# Mutating a minibinder against an ArsR-type helix-turn-helix protein

The surface this binder covers is largely helical and largely nonpolar. It belongs to an HTH arsR-type domain-containing protein, and it combines leucines and alanines near the start of the chain with a second hydrophobic stretch further along. An arginine and a glutamine offer polar partners.

Target sequence: METKQVLAALAALAQESRLAIFRLLIQAGPSGLPAGKIGEELGIASSALSFHLKELSHAGLVTARQEGRFVIYTAQFDTMSELVGFLTENCCAGVPCGIDAPGGACLPAAGNR

The minibinder has 73 residues and lays two helices against this surface.

Starting binder sequence: SIVITREDADDIADVLVEGRRELKRRQLIAAGFSPREIRRRLRAFHRMMMAKRGHLAREFYKYLQIHKALQNQ

Computed backbone of the complex, before any changes:
């Protein structure tokens, strides 16, 4: 995940409504939620919700699919995982790699390069 | 543009920890662990993520400040 993409994803999450939407979709899991349900749960007007979902989609944080008459939104867990990995990446092994002491097996103890 | 506080970065970090935990659960299911073992392993994973949460929030805050600065160019 490129730095530019990381910045865009973080910026998309740095808004109260968008963060709440993303959290709700994470909790919904792979089944996702229709836009109407999201707006109902969070008390967000449909026009504002459409804008927020568009912003989240452009950042790669959510995706949409059509199920019958409904558009279902799901959180992009791969994007979320890459974002967490990028922000904690001081190692080659994955998420729980020595953040407080970046000198583990994969961590840059001698530097960060 | 929105002024981001440290508290906002903490809230985002909480959401990301929750999401990463859910992904870990799915990985454990795919690996064939029992529900009891999944719960046990998820507790350990969550504790590890919480130990790193402070760093995650600080990194998130840092990159948001970078993004804000780039918007002013």
């Amino acid at each position: 995940m490129e730095t530019k993409q990381v910045l865009a994803a973080l910026a998309a999450l740095a808004q109260e409504s968008r963060l709440a939407i993303f959290r709700l979709l994470i909790q919904a899991g792979p089944s996702g939620l229709p836009a109407g349900k999201i707006g109902e749960e969070l008390g967000i007007a449909s026009s504002a919700l459409s804008f927020h979902l568009k912003e989240l989609s452009h950042a790669g944080l959510v995706t949409a699919r059509q199920e019958g008459r409904f558009v279902i939104y799901t959180a992009q867990f791969d994007t979320m995982s890459e974002l967490v990995g990028f922000l904690t990446e001081n190692c080659c092994a994955g998420v729980p790699c020595g953040i407080d002491a970046p000198g583990g097996a994969c961590l840059p103890a001698a530097g960060n390069r | 543009s929105i002024v981001i506080t440290r508290e906002d970065a903490d809230d985002i970090a909480d959401v990301l920890v929750e999401g990463r935990r859910e992904l870990k659960r799915r990985q454990l299911i795919a690996a064939g662990f029992s529900p009891r073992e999944i719960r046990r392993r998820l507790r350990a994973f969550h504790r590890m993520m919480m130990a790193k949460r402070g760093h995650l929030a600080r990194e998130f805050y840092k990159y948001l400040q970078i993004h804000k600065a780039l918007q002013n160019q």

On binder helix 1, I12 and V15 cover target L13, A14, L19, F22 and R23, while binder L16, R20 and L23 meet target F77, M80, L83 and V84. Helix 2 rests mainly against target L7, L10, A11 and L87.

Every structure and binding outcome here comes from computation, and none from measurement. Each round mutates the best design so far, called the incumbent, and is judged against it.

## Round 1: L16→K

Swapping in L16→K is predicted to leave the design a far weaker binder. On helix 1, L16 lies against target L83 and V84, whereas the lysine variant cannot be placed on the target with confidence. A positive charge may be poorly accommodated among these nonpolar side chains, but without a reliable structure that remains an inference. The starting design stays the incumbent.

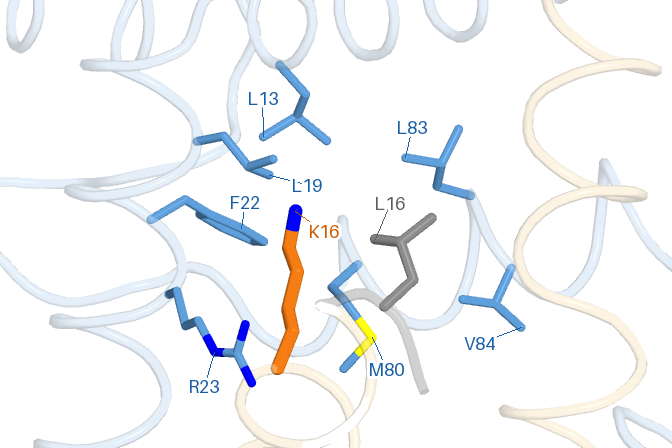
L16→K is laid onto the earlier design's pose near target L19, R23, L83 and V84, with the old side chain gray, the new one orange and target residues blue. The close-ups each come from a single predicted structure, whose polar contacts are dashed; the text goes by what most predictions agree on, which may be fewer bonds.

## Round 2: I4→Y

In the modelled complex, I4→Y is a strongly affinity-enhancing mutation. Binder position 4 lies in the loop before helix 1, where isoleucine only grazes target A14. Tyrosine settles against that alanine. Its broad ring probably reaches across a gap that isoleucine leaves open, covering a small nonpolar patch. The variant becomes the incumbent.

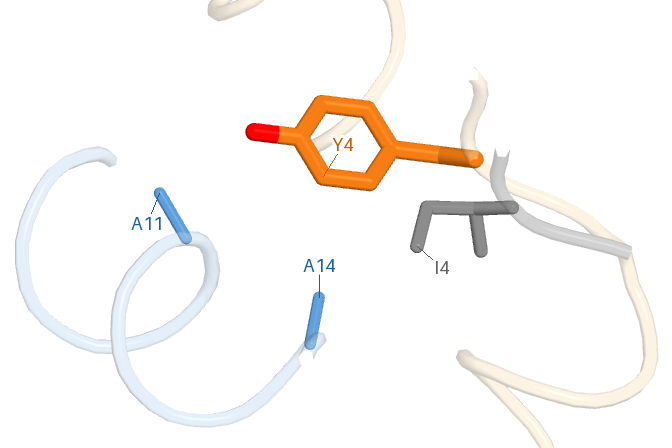
I4→Y is shown beside target A11 and A14.

## Round 3: R20→M + R26→L

The R20→M + R26→L variant is predicted to bind more tightly than the incumbent. Both positions are on helix 1. Binder R20 touches target M80, and methionine extends that contact to target S81, V84 and I99. Binder R26 meets target G29 and P30, while leucine meets P30 and F77. In addition, binder L16 gains target M80, and binder E22 gains target I26 and F77.

Exchanging two charged side chains for hydrophobic ones plausibly suits this mostly nonpolar region, though neither can be credited alone. Both are carried forward.

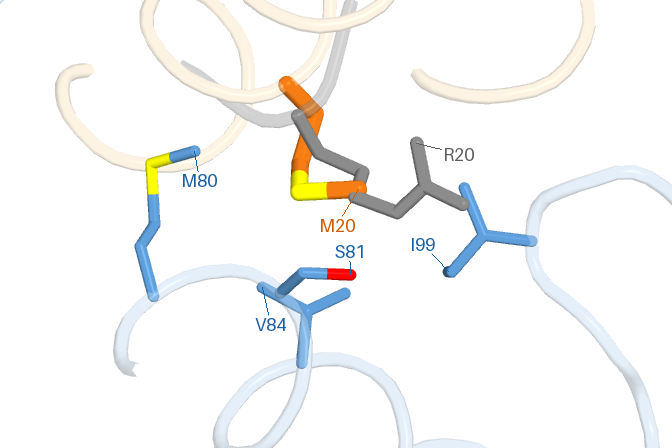
R20→M is shown with target M80, S81, V84 and I99.

## Round 4: I12→M + E22→L

In terms of predicted binding, I12→M + E22→L is a large step backward. On helix 1, I12 fits against target L13, A14 and L19, and methionine gives up A14. Further along, binder E22 touches target I26 and F77, and leucine keeps only F77. Binder L26 also loses target F77.

Both new side chains are hydrophobic, yet the interface thins in two places, which suggests that shape matters as well as polarity. The blame cannot be divided between the mutations, and neither is kept.

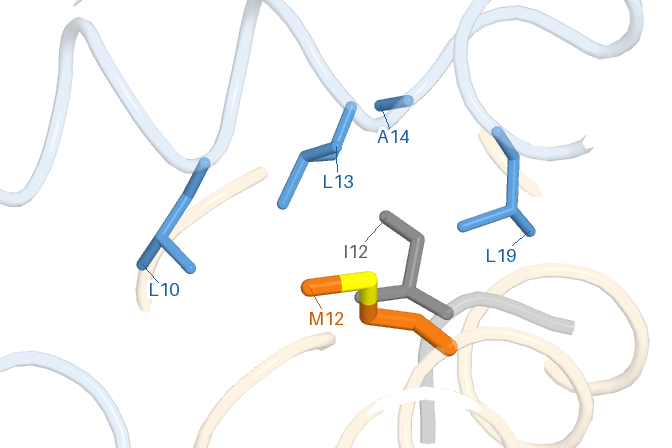
I12→M is shown among target L10, L13, A14 and L19.

## Round 5: M49→F + K52→A

If M49→F + K52→A goes ahead, the incumbent is expected to remain the better binder. On helix 2, phenylalanine keeps the contact that M49 makes with target I99 and adds target V84. Binder K52, however, hydrogen-bonds to the backbone of target G98 and leans on G104, while alanine merely brushes target G104, A105 and C106. Binder L56 also loses target V84 and T88.

The losses apparently outweigh the added contact, whether they stem from the larger ring or the shortened side chain. The pair is discarded.

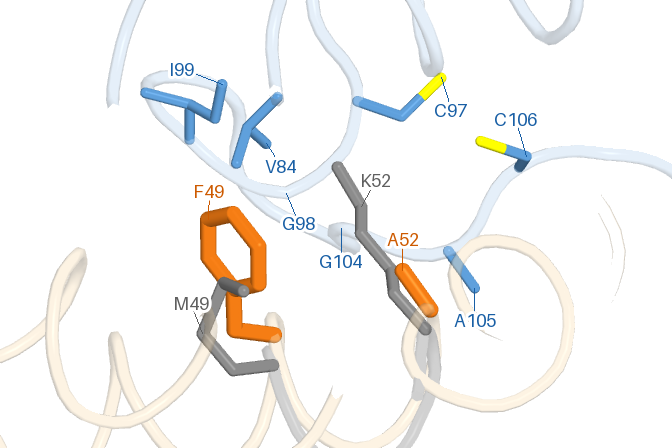
M49→F + K52→A is shown with target V84, G98, I99 and G104.

## Round 6: D11→Y

Introducing D11→Y gives a much weaker binder in the prediction. D11, on helix 1, hardly reaches target L19. Tyrosine rests against it and hydrogen-bonds to target R23, and binder V3, H55 and L56 pick up target A14, T88 and L87, respectively.

Against these gains, binder Y4 loses target A14, and binder I12 loses target L13 and A14. A likely reading is that the new ring gains its contacts by disturbing more valuable ones nearby. The incumbent keeps D11.

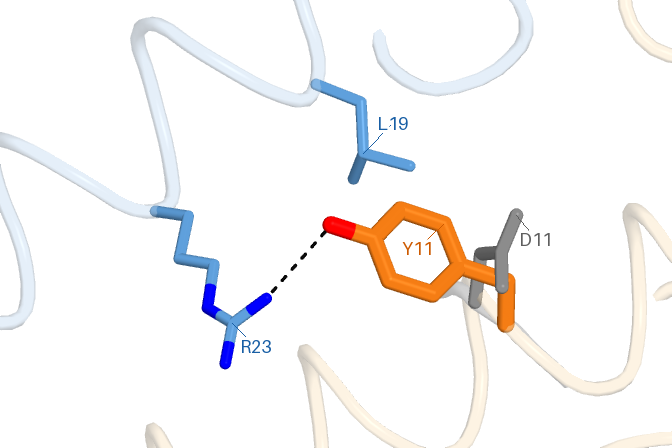
D11→Y is shown next to target L19 and R23.

## Round 7: F60→A

For the binder in complex with the target, F60→A is computed to enhance affinity. F60, on helix 2, presses against target L10 and L87, which alanine scarcely touches. Binder L56 gains target L87 but loses T88, and binder L16 loses target M80.

These contacts do not explain the improvement. One possibility is that the bulky ring crowds the interface and that alanine, which favors helices, lets it settle. The mutation joins I4→Y, R20→M and R26→L in the incumbent.

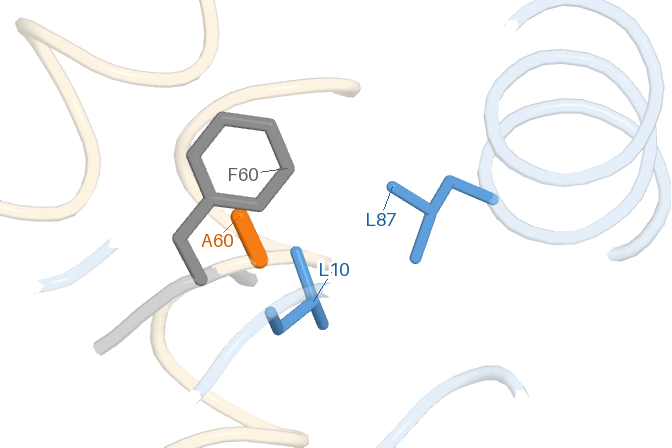
F60→A is shown with target L10 and L87.

## Round 8: K52→L + H67→Y

The K52→L + H67→Y variant is predicted to bind about as tightly as the incumbent. Both sites belong to helix 2. In this model, binder K52 only skims target T88, and leucine finds target I99. Tyrosine meets target L7 and A11 just as binder H67 does, while binder H55 and L56 both gain target T88. The extra contacts bring no clear advantage, so the incumbent stands.

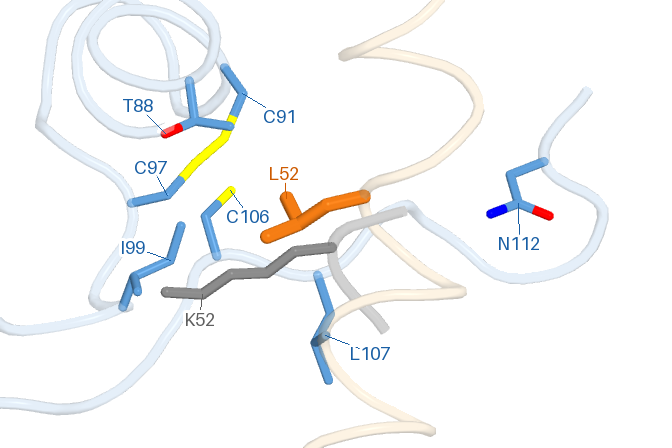
K52→L is shown near target T88, C91, I99 and L107.

## Round 9: E22→H

For predicted binding, E22→H is neither a gain nor a loss. Glutamate and histidine both lie against target I26 from helix 1, although binder L26 loses target F77 in the variant. The negative charge at binder position 22 therefore seems dispensable. With no improvement, E22 stays.

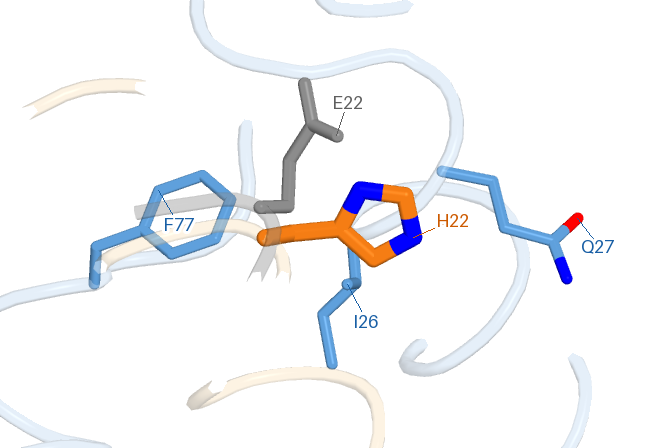
E22→H is shown beside target I26, Q27 and F77.

## Round 10: L56→I

If L56→I is made, the variant is expected to match the incumbent. Leucine on helix 2 contacts target V84 and L87, and isoleucine shifts to target T88. The isomers branch at different carbons, but each seems to offer adequate nonpolar surface to the same target helix. The mutation is not adopted.

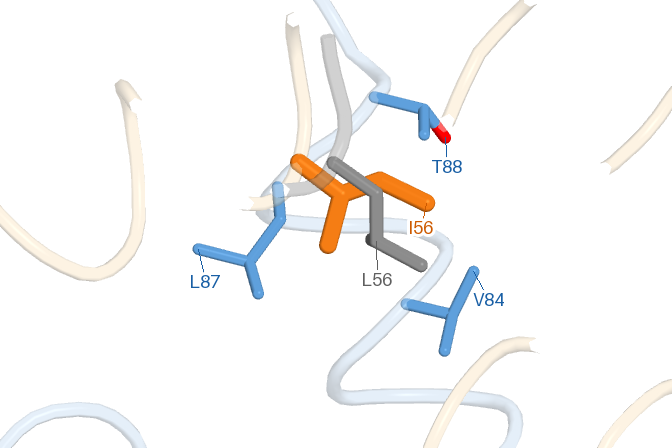
L56→I is shown against target V84, L87 and T88.

## Round 11: L26→V

Swapping in L26→V is predicted to leave an equally good binder. On helix 1, L26 reaches target P30 and F77, while the shorter valine makes no lasting contact with the target. The leucine's contacts thus appear to contribute little in this design. The incumbent is unchanged.

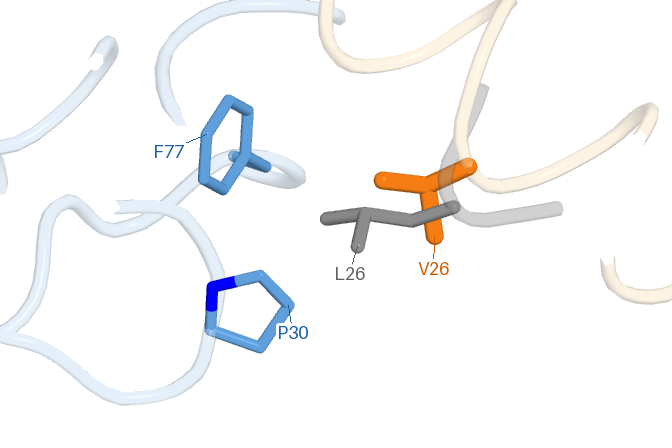
L26→V is shown with target P30 and F77.

## Round 12: L64→M

In the modelled complex, L64→M is affinity-neutral. L64, on helix 2, touches target L10 and A14. Methionine retains only L10, while binder Y63 gains target V6. One small nonpolar contact may compensate for another, and L64 is retained.

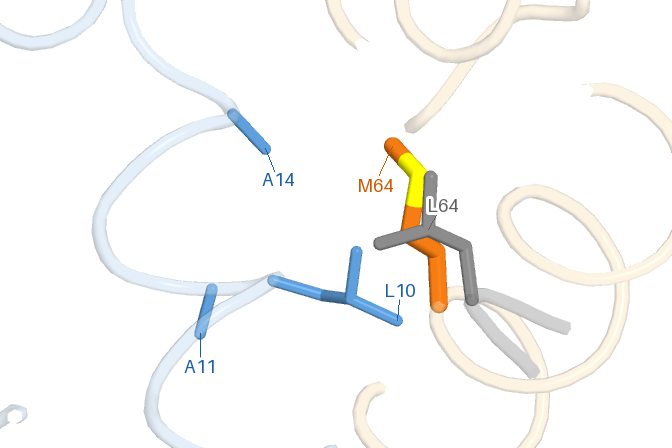
L64→M is shown near target L10, A11 and A14.

## Round 13: I12→V + E18→I

The I12→V + E18→I variant is computed to hold the target about as tightly as the incumbent does. Valine preserves the contacts of binder I12 with target L13, A14 and L19. Like isoleucine, and unlike methionine, it branches next to the backbone, which may suit this site.

Also on helix 1, E18 forms a salt bridge with target R23 and a hydrogen bond to target Q27. Isoleucine loses both but still lies against the arginine. Polar bonds can be worth little overall when water competes for the same groups. Neither mutation is kept.

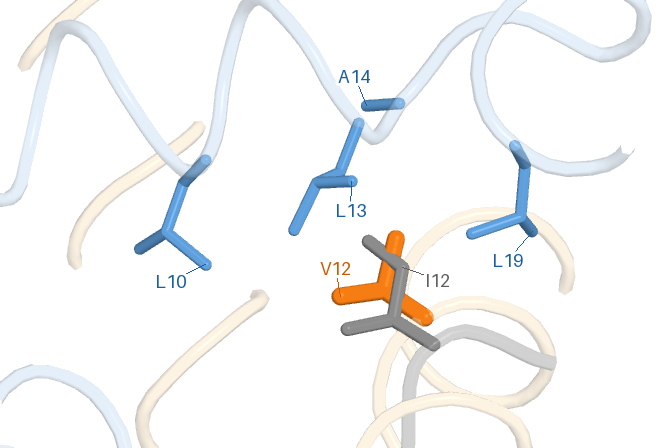
I12→V is shown among target L10, L13, A14 and L19.

## Round 14: R39→K + L56→I

In terms of predicted binding, R39→K + L56→I leaves the design level with the incumbent. Neither arginine nor lysine at position 39 of helix 2 engages the target consistently. Isoleucine at binder position 56 again trades target V84 and L87 for T88, and the outcome agrees with that of L56→I alone. The pair is set aside.

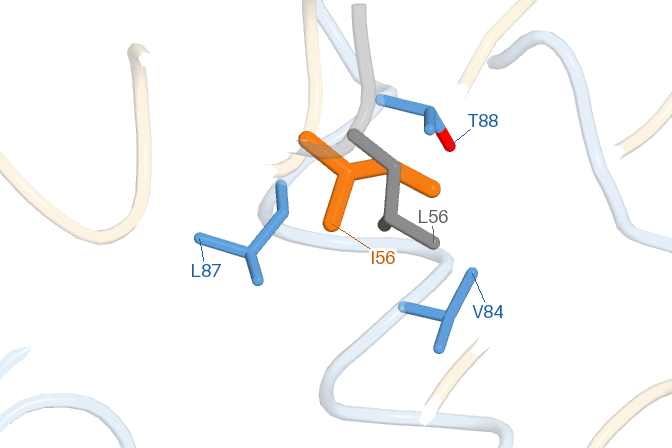
L56→I is shown with target V84, L87 and T88.

## Round 15: E59→Q + H67→Y

With E59→Q + H67→Y in place, the incumbent is expected to be matched as a binder. On helix 2, E59 lies against target L87. Glutamine keeps that contact and adds a hydrogen bond to the same residue's backbone. Tyrosine at binder position 67 again covers target L7 and A11, as histidine does. The new bond may simply replace one made with water, and the incumbent remains.

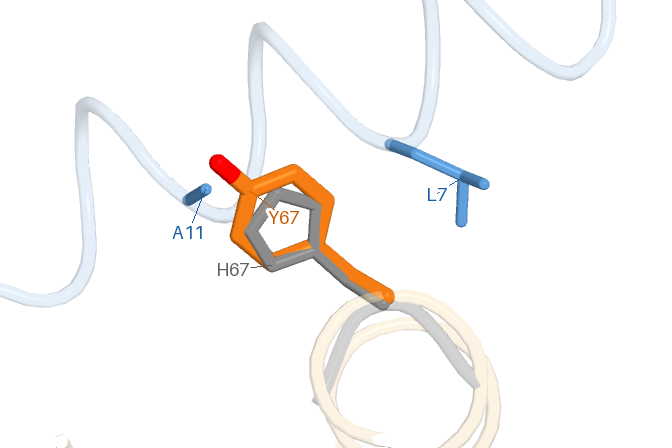
H67→Y is shown beside target L7 and A11.

## Round 16: V15→R + L56→R

Introducing V15→R + L56→R is predicted to make the binder far weaker. V15 on helix 1 nestles against target L19, F22 and R23, and L56 on helix 2 against target V84 and L87. With the two arginines, no reliable arrangement of the complex emerges.

Each mutation puts a long, charged side chain into a largely hydrophobic site, and binder R15 might also repel target R23. Either or both could be responsible, and both are dropped.

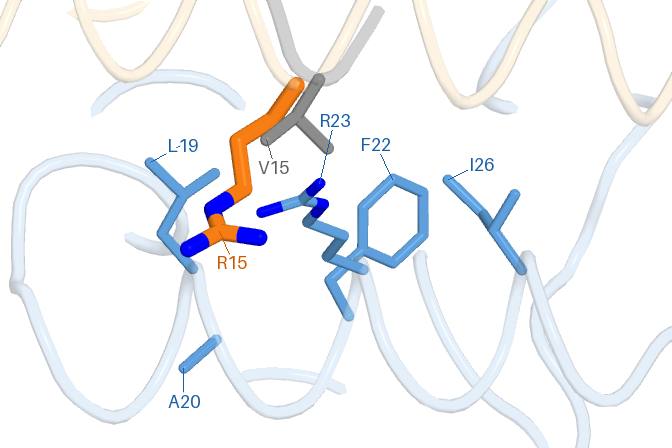
V15→R is laid onto the earlier design's pose near target L19, F22, R23 and I26.

## Round 17: E18→S + L26→K

For the complex as modelled, E18→S + L26→K is an affinity-neutral change. Serine gives up the bonds from binder E18 to target R23 and Q27 and only grazes target I26. Lysine at binder position 26 keeps target P30 but loses F77. Together with rounds 11 and 13, this suggests that both helix 1 positions are permissive. The incumbent is retained.

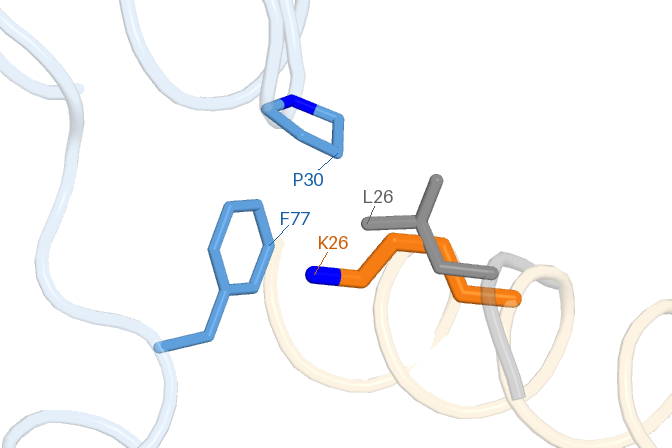
L26→K is shown with target P30 and F77.

## Round 18: L26→F

The L26→F variant has about the same predicted affinity as the incumbent. Phenylalanine keeps the leucine's contacts with target P30 and F77 and adds target G29. Smaller, larger and charged replacements have now fared alike at this helix 1 position, so extra coverage here seems to offer little. Binder L26 stays.

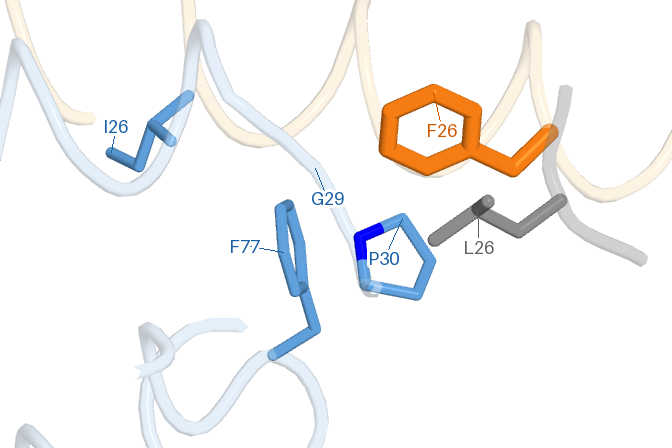
L26→F is shown near target I26, G29, P30 and F77.

## Round 19: L16→E

In predicted binding, L16→E is neither an advance nor a setback. Binder L16 touches target L83 and V84, while glutamate keeps only V84. Further along helix 1, L23 loses target M80.

The contacts do not explain why glutamate is tolerated where lysine fares so badly, but the position evidently does not demand a hydrophobic residue. The sign of the charge may matter, perhaps because of target R23. The two mutations are also made in different designs, and the later one may be more forgiving. The incumbent keeps L16.

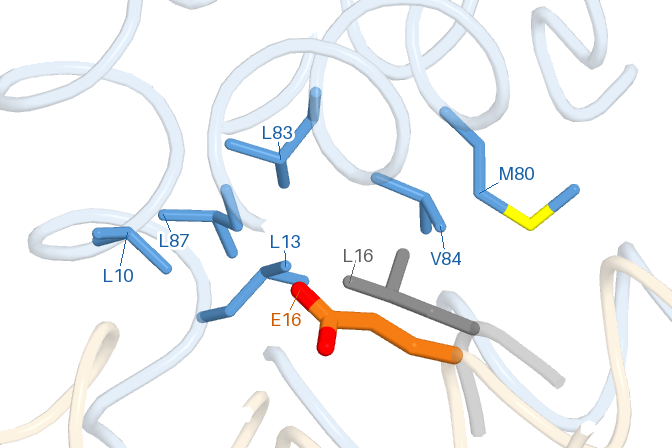
L16→E is shown among target L13, M80, L83, V84 and L87.

## The design with I4→Y + R20→M + R26→L + F60→A

The best design overall is the incumbent from round 7. It ranks far above the start in predicted binding, and its interface is modelled with confidence.

Final binder sequence: SIVYTREDADDIADVLVEGMRELKRLQLIAAGFSPREIRRRLRAFHRMMMAKRGHLAREAYKYLQIHKALQNQ

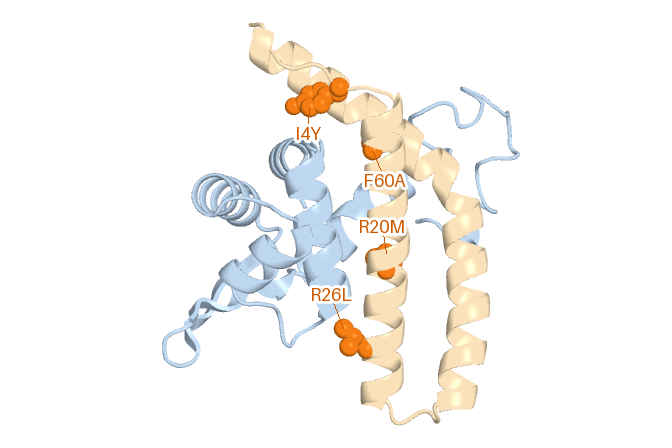
The whole final complex is shown with the target pale blue, the binder pale orange and the side chains that differ from the start as orange spheres.

## What this target wants from a binder

The predictions favor a mostly hydrophobic face whose side chains fit without crowding. The clearest single preferences are tyrosine at binder position 4, against target A14, and alanine over phenylalanine at binder position 60, opposite target L10 and L87. Methionine and leucine at binder positions 20 and 26 are favored as a pair over arginines. The tolerance of position 26 hints that the methionine matters more, though no variant isolates it.

On helix 1, the modelled interface rests on a branched isoleucine or valine at position 12, with V15, L16, M20 and L23. On helix 2, it uses leucine or isoleucine at position 56, while Y63, L64, I66 and H67 cover the region around target L7 and L10. Binder positions 18, 26, 59, 64 and 67 accept the substitutions tried, and position 22 accepts histidine, all without predicted gain.

The predictions argue against lysine at binder position 16, tyrosine at position 11, and the pairs V15→R + L56→R, I12→M + E22→L and M49→F + K52→A. They appear to favor preserving the fit of binder Y4 and I12 around target L13 and A14 over adding contacts at its expense.